# Shaping a minibinder against a VapC toxin

The binder covered a largely hydrophobic helical surface, bordered by charged residues and a basic loop, on a VapC family toxin from a Cystobacterineae type II toxin-antitoxin system.

Target sequence: MPTPLADIPSPPPNLLLTEPVPSDALFFDTNCALNGTALAKAQGRHQKTLISSLVYAELTVRRKTTNSLKVIDTFLADLGIQIVPFDTSSARCFFDLSRQVRFDAPPLIRQQESPQACRNRLRFDLAIFAAALQHRATLITDNTNDFEHFPYRAYWKTRSEADLE

Starting binder, 85 residues: MKESALEQLLRVLKRVLRSGTPHDKSEIIQLLYAFVSDDDASKKQKKAAKKLLKQFKGNMTIPEFLNEFLKIFFLVDDDDDDDDD

The predicted pose of the binder on its target:
Amino acid sequence: MPTPLADIPSPPPNLLLTEPVPSDALFFDTNCALNGTALAKAQGRHQKTLISSLVYAELTVRRKTTNSLKVIDTFLADLGIQIVPFDTSSARCFFDLSRQVRFDAPPLIRQQESPQACRNRLRFDLAIFAAALQHRATLITDNTNDFEHFPYRAYWKTRSEADLE
Amino acid sequence: MKESALEQLLRVLKRVLRSGTPHDKSEIIQLLYAFVSDDDASKKQKKAAKKLLKQFKGNMTIPEFLNEFLKIFFLVDDDDDDDDD
């Protein structure tokens, strides 16, 4: 019987220094949360599926009415997608992650992107990843260009690696 | 009270996502036609949905349709601020 996500303890003090096996819960980034094939396969496997409140913010940013928000909320709830908050524990994980990433490395800066824009983008990526680590879930992301330079390789997979394509 | 075309379409797509049960493309096509005529859909959403409808009537699979429709539903502006000059 799978352990409910709410029963997963906060990361131990050494989580960022050790690489424990993640649970079978999936944590989607924004692009993967919009992928119907990934959603269908996760549903067919009865896998617990999570998104960060930061991802929820990205999914709702273009809605202009409260009725549109209610439709989004109902859709996510009906699929059993849990929205997890970005709280102080997430922020502590984010602090530890950001100390391990070299934000100014040339492979991370995109074409037409200033170093400041690159740092802001990577910080957002790391905030989402920190929430996934906090919940011991596997982050599903196809953004390999950024994530291949991050620590904790066991805690993220592409849709292909997770068989969600 | 009548559900909007969007709500009906999302209900059908939710069933596909949850059960994996094969669904006749014709029901989805009918709902998509209703969506492109829906007063609640923005002009930008209708334009994107009409393009998607043409592709879906061709060779697009239901999972591929779901991927593209979710992008319309979440990423295309839902307001009708008309920028016509």

The binder engaged this surface through helix 1, helix 4 and an acidic tail. Each variant was built on the working design, the best so far, and its mutations were kept only if it did better. All structures and binding effects were computed, not measured, and may be mistaken.

## 1. K14A+D79N

Binder Lys14, on helix 1, formed a salt bridge with target Asp78, while tail residue Asp79 touched target Lys64. The predicted interaction gained strength, and both mutations were kept. Ala14 nestled against target Phe75, Asp78 and Leu79, binder Arg11 took over the salt bridge, and Asn79 preserved the tail contact. Alanine may have fitted more snugly, though neither mutation was tested alone.

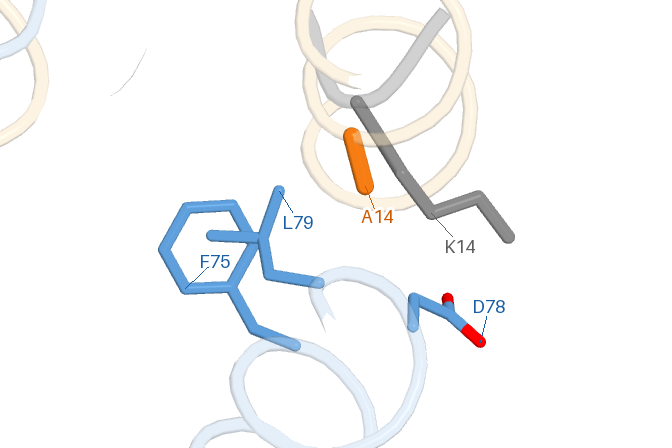
K14A beside target Phe75, Asp78 and Leu79, with the old side chain gray, the new one orange and target residues blue. Only one of the repeated predictions is pictured each time, with dashes for its possible hydrogen bonds; the description keeps to bonds found in a majority of the models.

## 2. A14I+F74W

Binder Ala14 lay against target Phe75, Asp78 and Leu79; Phe74, on helix 4, sat among target Leu34, Leu59, Ile72 and Phe75. With both replaced, the binder was predicted to bind worse. Ile14 lost target Leu79, while Trp74 added target Leu76 and a backbone hydrogen bond to target Arg63. Either larger side chain may have crowded its site.

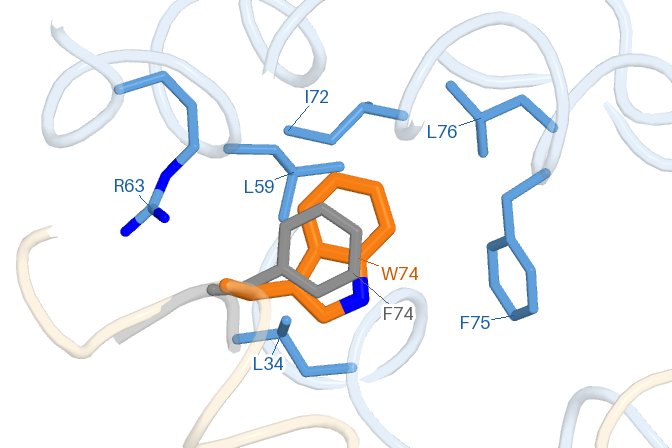
F74W among target Leu34, Leu59, Ile72, Phe75 and Leu76.

## 3. R18A+L75V

Binder Arg18 hydrogen-bonded to the backbone of target Asp78, and binder Leu75 touched target Leu34. The change seemed to hurt predicted binding. Ala18 only grazed target Gln43, and Val75 no longer reached target Leu34. Either lost contact could have been responsible.

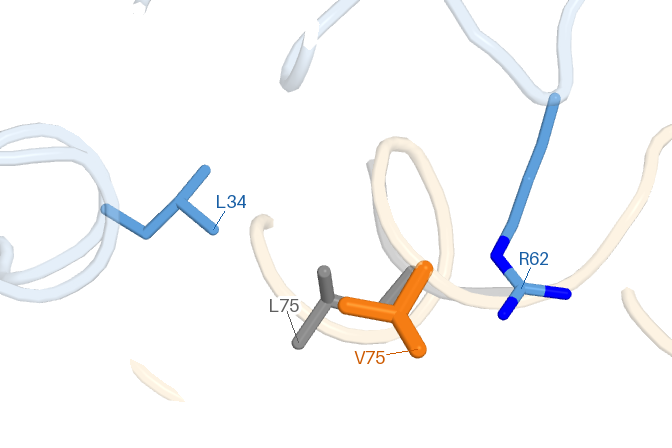
L75V beside target Leu34 and Arg62.

## 4. E7Q

Binder Glu7, on helix 1, paired with target Lys70 and touched target Val71. In short, the prediction was little or no change, so Glu7 stayed. Glutamine retained the packing without the salt bridge, suggesting that the charge contributed little.

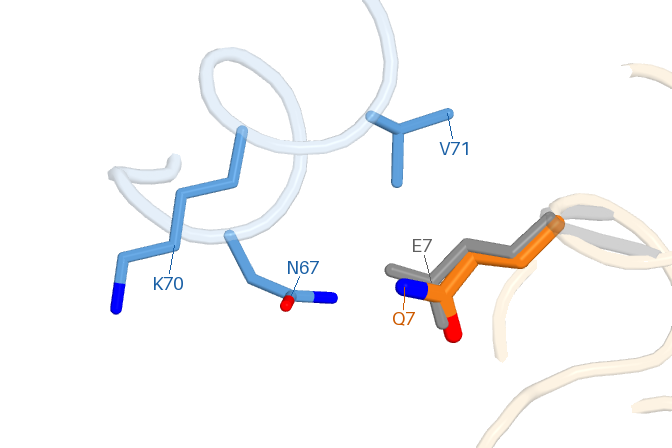
E7Q near target Lys70 and Val71.

## 5. F73Y

Binder Phe73, on helix 4, touched target Ile72 and hydrogen-bonded through its backbone to target Arg63. F73Y made for a better predicted binder and was kept. Tyr73 preserved both contacts and also lay against that arginine, whose charged group may have suited a more polar ring.

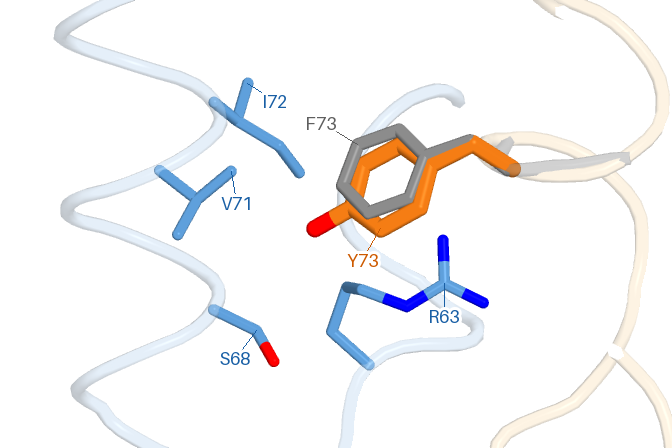
F73Y beside target Arg63 and Ile72.

## 6. F74R+D77P

Binder Phe74 filled the hydrophobic pocket, and tail residue Asp77 formed a salt bridge with target Arg62. The modelled interaction lost strength against the working design. The binder shifted, Arg74 gave up the pocket, Pro77 made no lasting contact, and neighbouring packing was lost. A charge probably suited the pocket poorly, though proline may also have disturbed the tail.

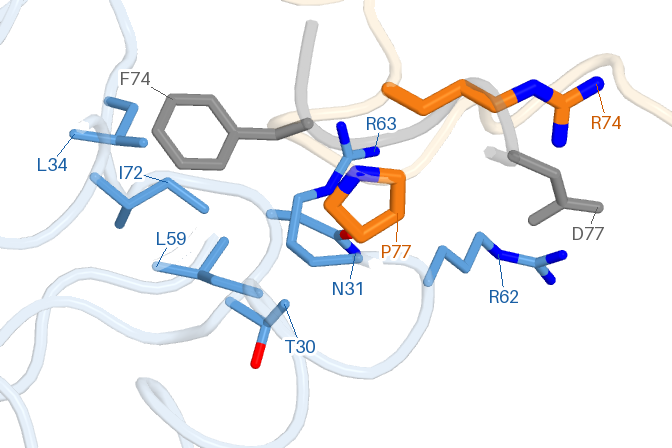
F74R+D77P near target Leu34, Leu59, Arg62, Arg63 and Ile72.

## 7. E7L+L70M

Binder Glu7 touched target Val71, while Leu70, on helix 4, rested against target Leu34 and Phe75. With this pair in place, weaker binding was expected. Leu7 moved to target Thr74, and Met70 kept leucine's partners. These contacts did not clearly explain the decline.

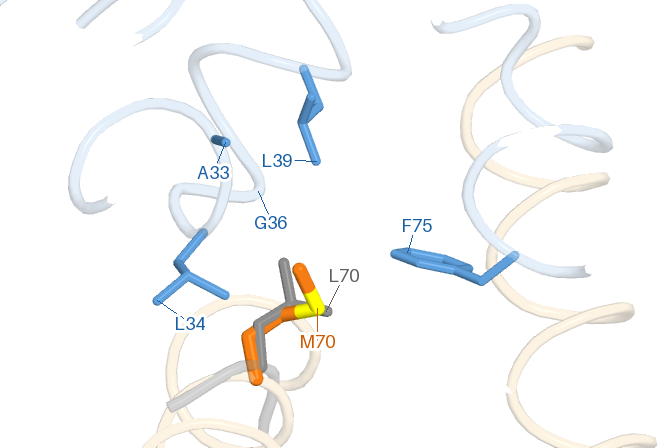
L70M beside target Leu34 and Phe75.

## 8. N67V+D78E

Binder Asn67 hydrogen-bonded to the backbone of target Gly36 and Thr37, and binder Asp78 held the target loop from Arg62 to Lys64. The change seemed to hurt predicted binding greatly. Val67 could not make those side-chain bonds. Glu78 kept most loop contacts but exchanged a backbone bond with target Arg62 for a bond to target Ser68. Losing asparagine was a plausible cause, though not isolated.

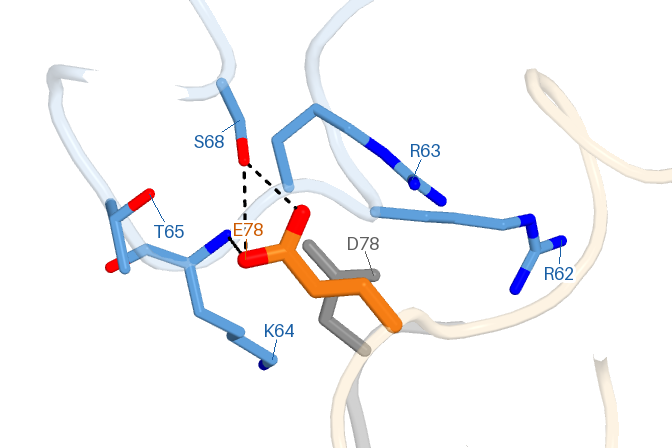
D78E beside target Arg62, Arg63, Lys64 and Ser68.

## 9. R11E+A14K

Binder Arg11 paired with target Asp78, and binder Ala14 touched target Phe75 and Leu79. In brief, much worse binding was predicted. Glu11 made no stable contact, while Lys14 took the salt bridge but lost target Leu79. Repulsion between Glu11 and target Asp78 may have compounded a poorer fit at position 14.

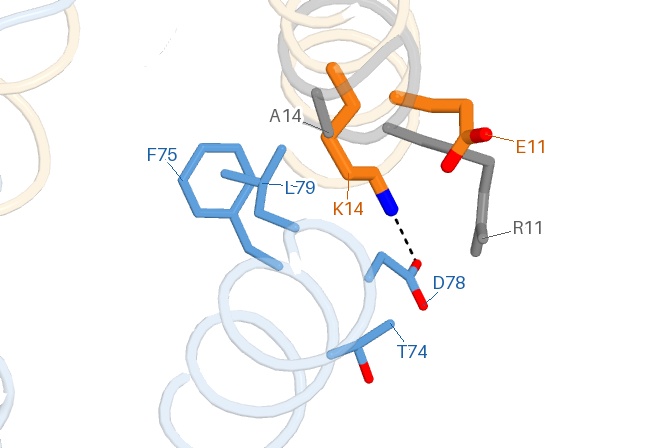
R11E+A14K near target Phe75, Asp78 and Leu79.

## 10. L75M

Binder Leu75, ending helix 4, touched target Leu34 and made a backbone hydrogen bond to target Arg62. L75M made for a worse predicted binder. Methionine kept both contacts, leaving the cause unclear; perhaps leucine's shape fitted better than either this flexible chain or the shorter valine.

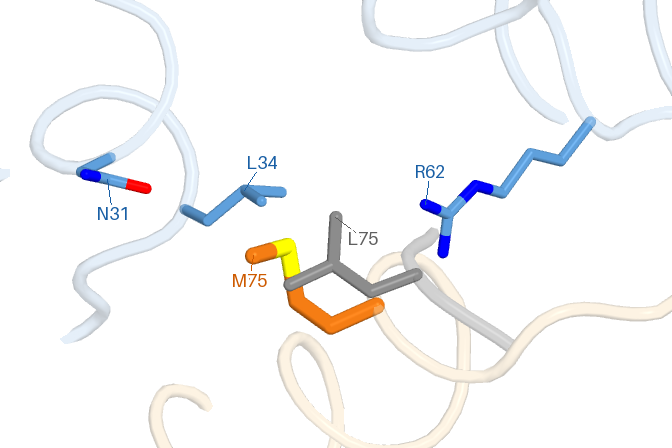
L75M beside target Asn31, Leu34 and Arg62.

## 11. P63M

Binder Pro63, on helix 4, only brushed target Thr37. The computed interaction gained strength, and P63M joined the working design. Met63 lay against target Gly36, and binder Asn67 gained a hydrogen bond to target Thr37. The longer side chain probably covered surface that proline could not reach.

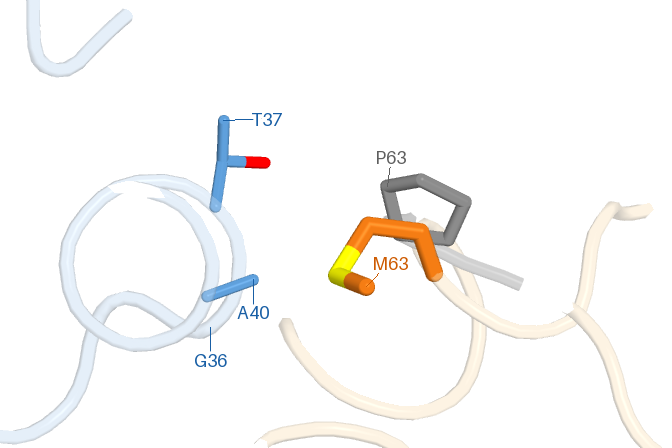
P63M near target Gly36, Thr37 and Ala40.

## 12. L13I

Binder Leu13, on helix 1, had no persistent target contact. With L13I in place, predicted binding was about the same, so leucine stayed. Ile13 reached target Phe75, but an extra contact on this already well-covered ring apparently added little.

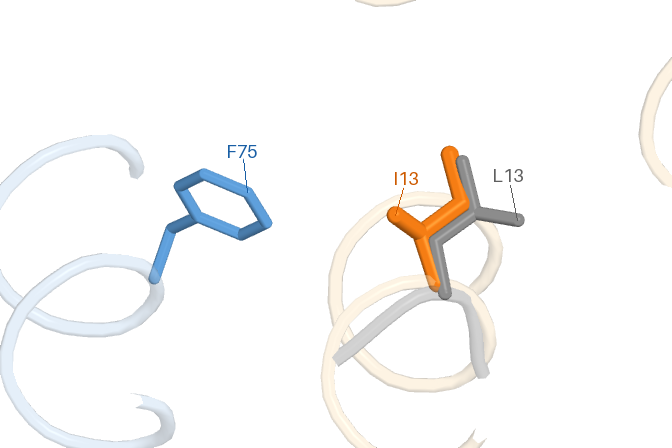
L13I beside target Phe75.

## 13. E7Y+L70D

Binder Glu7 touched target Val71, and binder Leu70 covered target Leu34 and Phe75. The change seemed to hurt severely in the prediction. The binder could not be placed reliably, so its new contacts were unknown. Burying aspartate against hydrophobic residues would be costly, although tyrosine may have contributed.

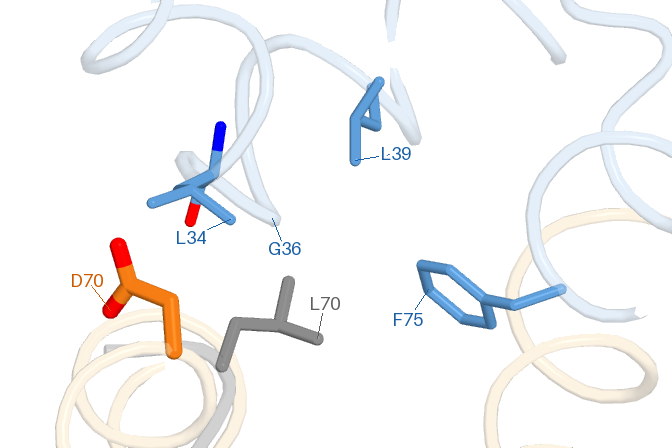
L70D, laid onto the earlier design's pose, near target Leu34, Leu39 and Phe75.

## 14. E7Q+K71L

Binder Glu7 touched target Val71, whereas Lys71, on helix 4, had no regular partner on the target. In short, better binding was predicted, and both mutations were kept. Gln7 held the same contact, and Leu71 reached target Leu34. Since E7Q alone had earlier been neutral, the added hydrophobic packing probably supplied the gain.

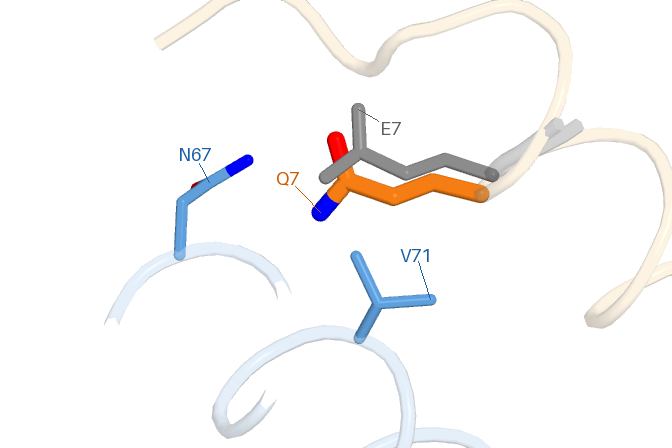
E7Q near target Asn67 and Val71.

## 15. L66E

Binder Leu66, on helix 4, made only glancing contact with target Gly36. L66E made for a far worse predicted binder. Glu66 remained marginal, but binder Asn67 and Leu75 each lost a hydrogen bond, and binder Leu71 lost its packing. Leucine may have helped position the helix for its neighbours.

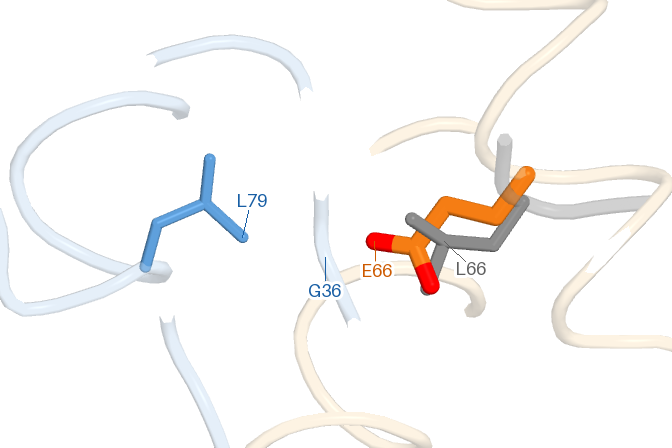
L66E near target Gly36 and Leu79.

## 16. F74L

Binder Phe74 contacted target Leu34, Leu59, Ile72 and Phe75. The predicted interaction lost much of its strength. Leu74 reached only target Leu34 and Ile72. Hydrophobicity alone was apparently insufficient: the pocket seemed to need the size and shape of a phenyl ring.

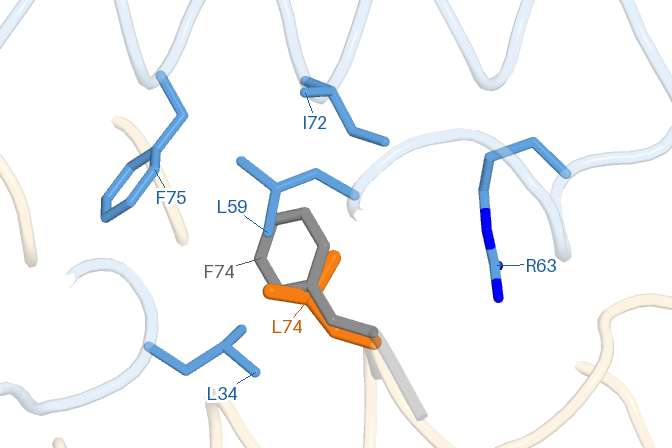
F74L among target Leu34, Leu59, Ile72 and Phe75.

## 17. M1G+V76T

Binder Met1 made no sustained target contact, and Val76, just past helix 4, hydrogen-bonded through its backbone to target Arg63. The change seemed to help predicted binding, and both mutations were kept. Contacts were unchanged and did not explain the gain, which could not be assigned to either mutation.

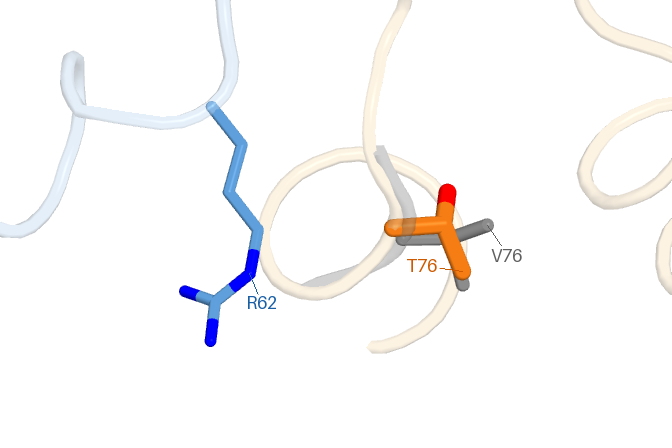
V76T beside target Arg62.

## 18. R18L+Y73Q

Binder Arg18 bonded to the backbone of target Asp78, while binder Tyr73 lay against target Arg63 and Ile72. Put briefly, far worse binding was expected. Leu18 traded its hydrogen bond for contact with target Gln43 and Leu79, Gln73 kept only its backbone bond, and binder Leu17 lost target Leu39 and Ala40. Losses on either helix could have outweighed the new packing.

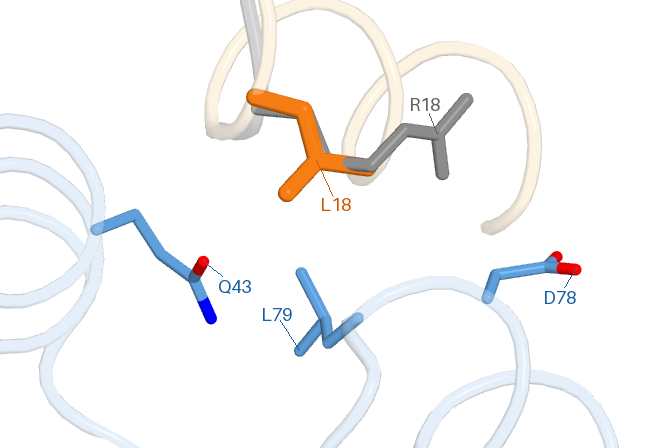
R18L near target Gln43, Asp78 and Leu79.

## What the target wanted from a binder

The best design came from variant 17 and was predicted to bind far better than the start, with a confidently modelled interface. It carried M1G+E7Q+K14A+P63M+K71L+F73Y+V76T+D79N.

Final sequence: GKESALQQLLRVLARVLRSGTPHDKSEIIQLLYAFVSDDDASKKQKKAAKKLLKQFKGNMTIMEFLNEFLLIYFLTDDNDDDDDD

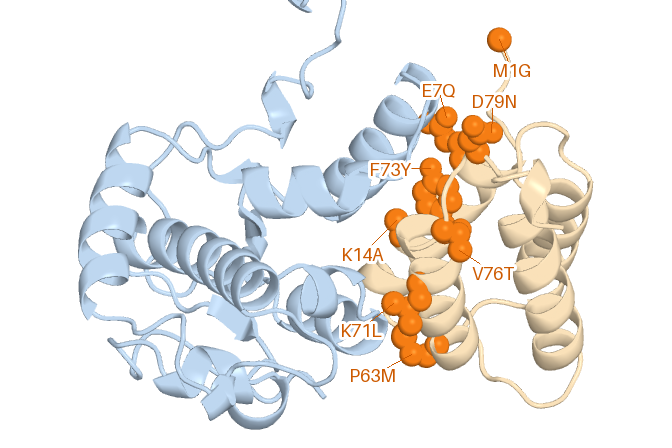
The final complex, with the target pale blue, the binder pale orange and side chains that differ from the start as orange spheres.

On binder helix 4, the predictions favored Phe74 in the hydrophobic pocket, leucines at 70, 71 and 75 around target Leu34, and Leu66 in apparent support. At the edges, they favored Met63 over target Gly36, Tyr73 against target Arg63, and Asn67 bonding to the target backbone.

On helix 1, they favored a small residue at 14, with Arg11 and Arg18 holding target Asp78. The binder's acidic Asp77 and Asp78 complemented the target's basic loop. Several of these preferences rested on paired mutations and were therefore less certain.

The changes to avoid, by these predictions, were charges at binder positions 66, 70 or 74, an acid at 11, resizing Phe74, and exchanging hydrogen-bonding side chains at 18 or 67 for hydrophobic ones.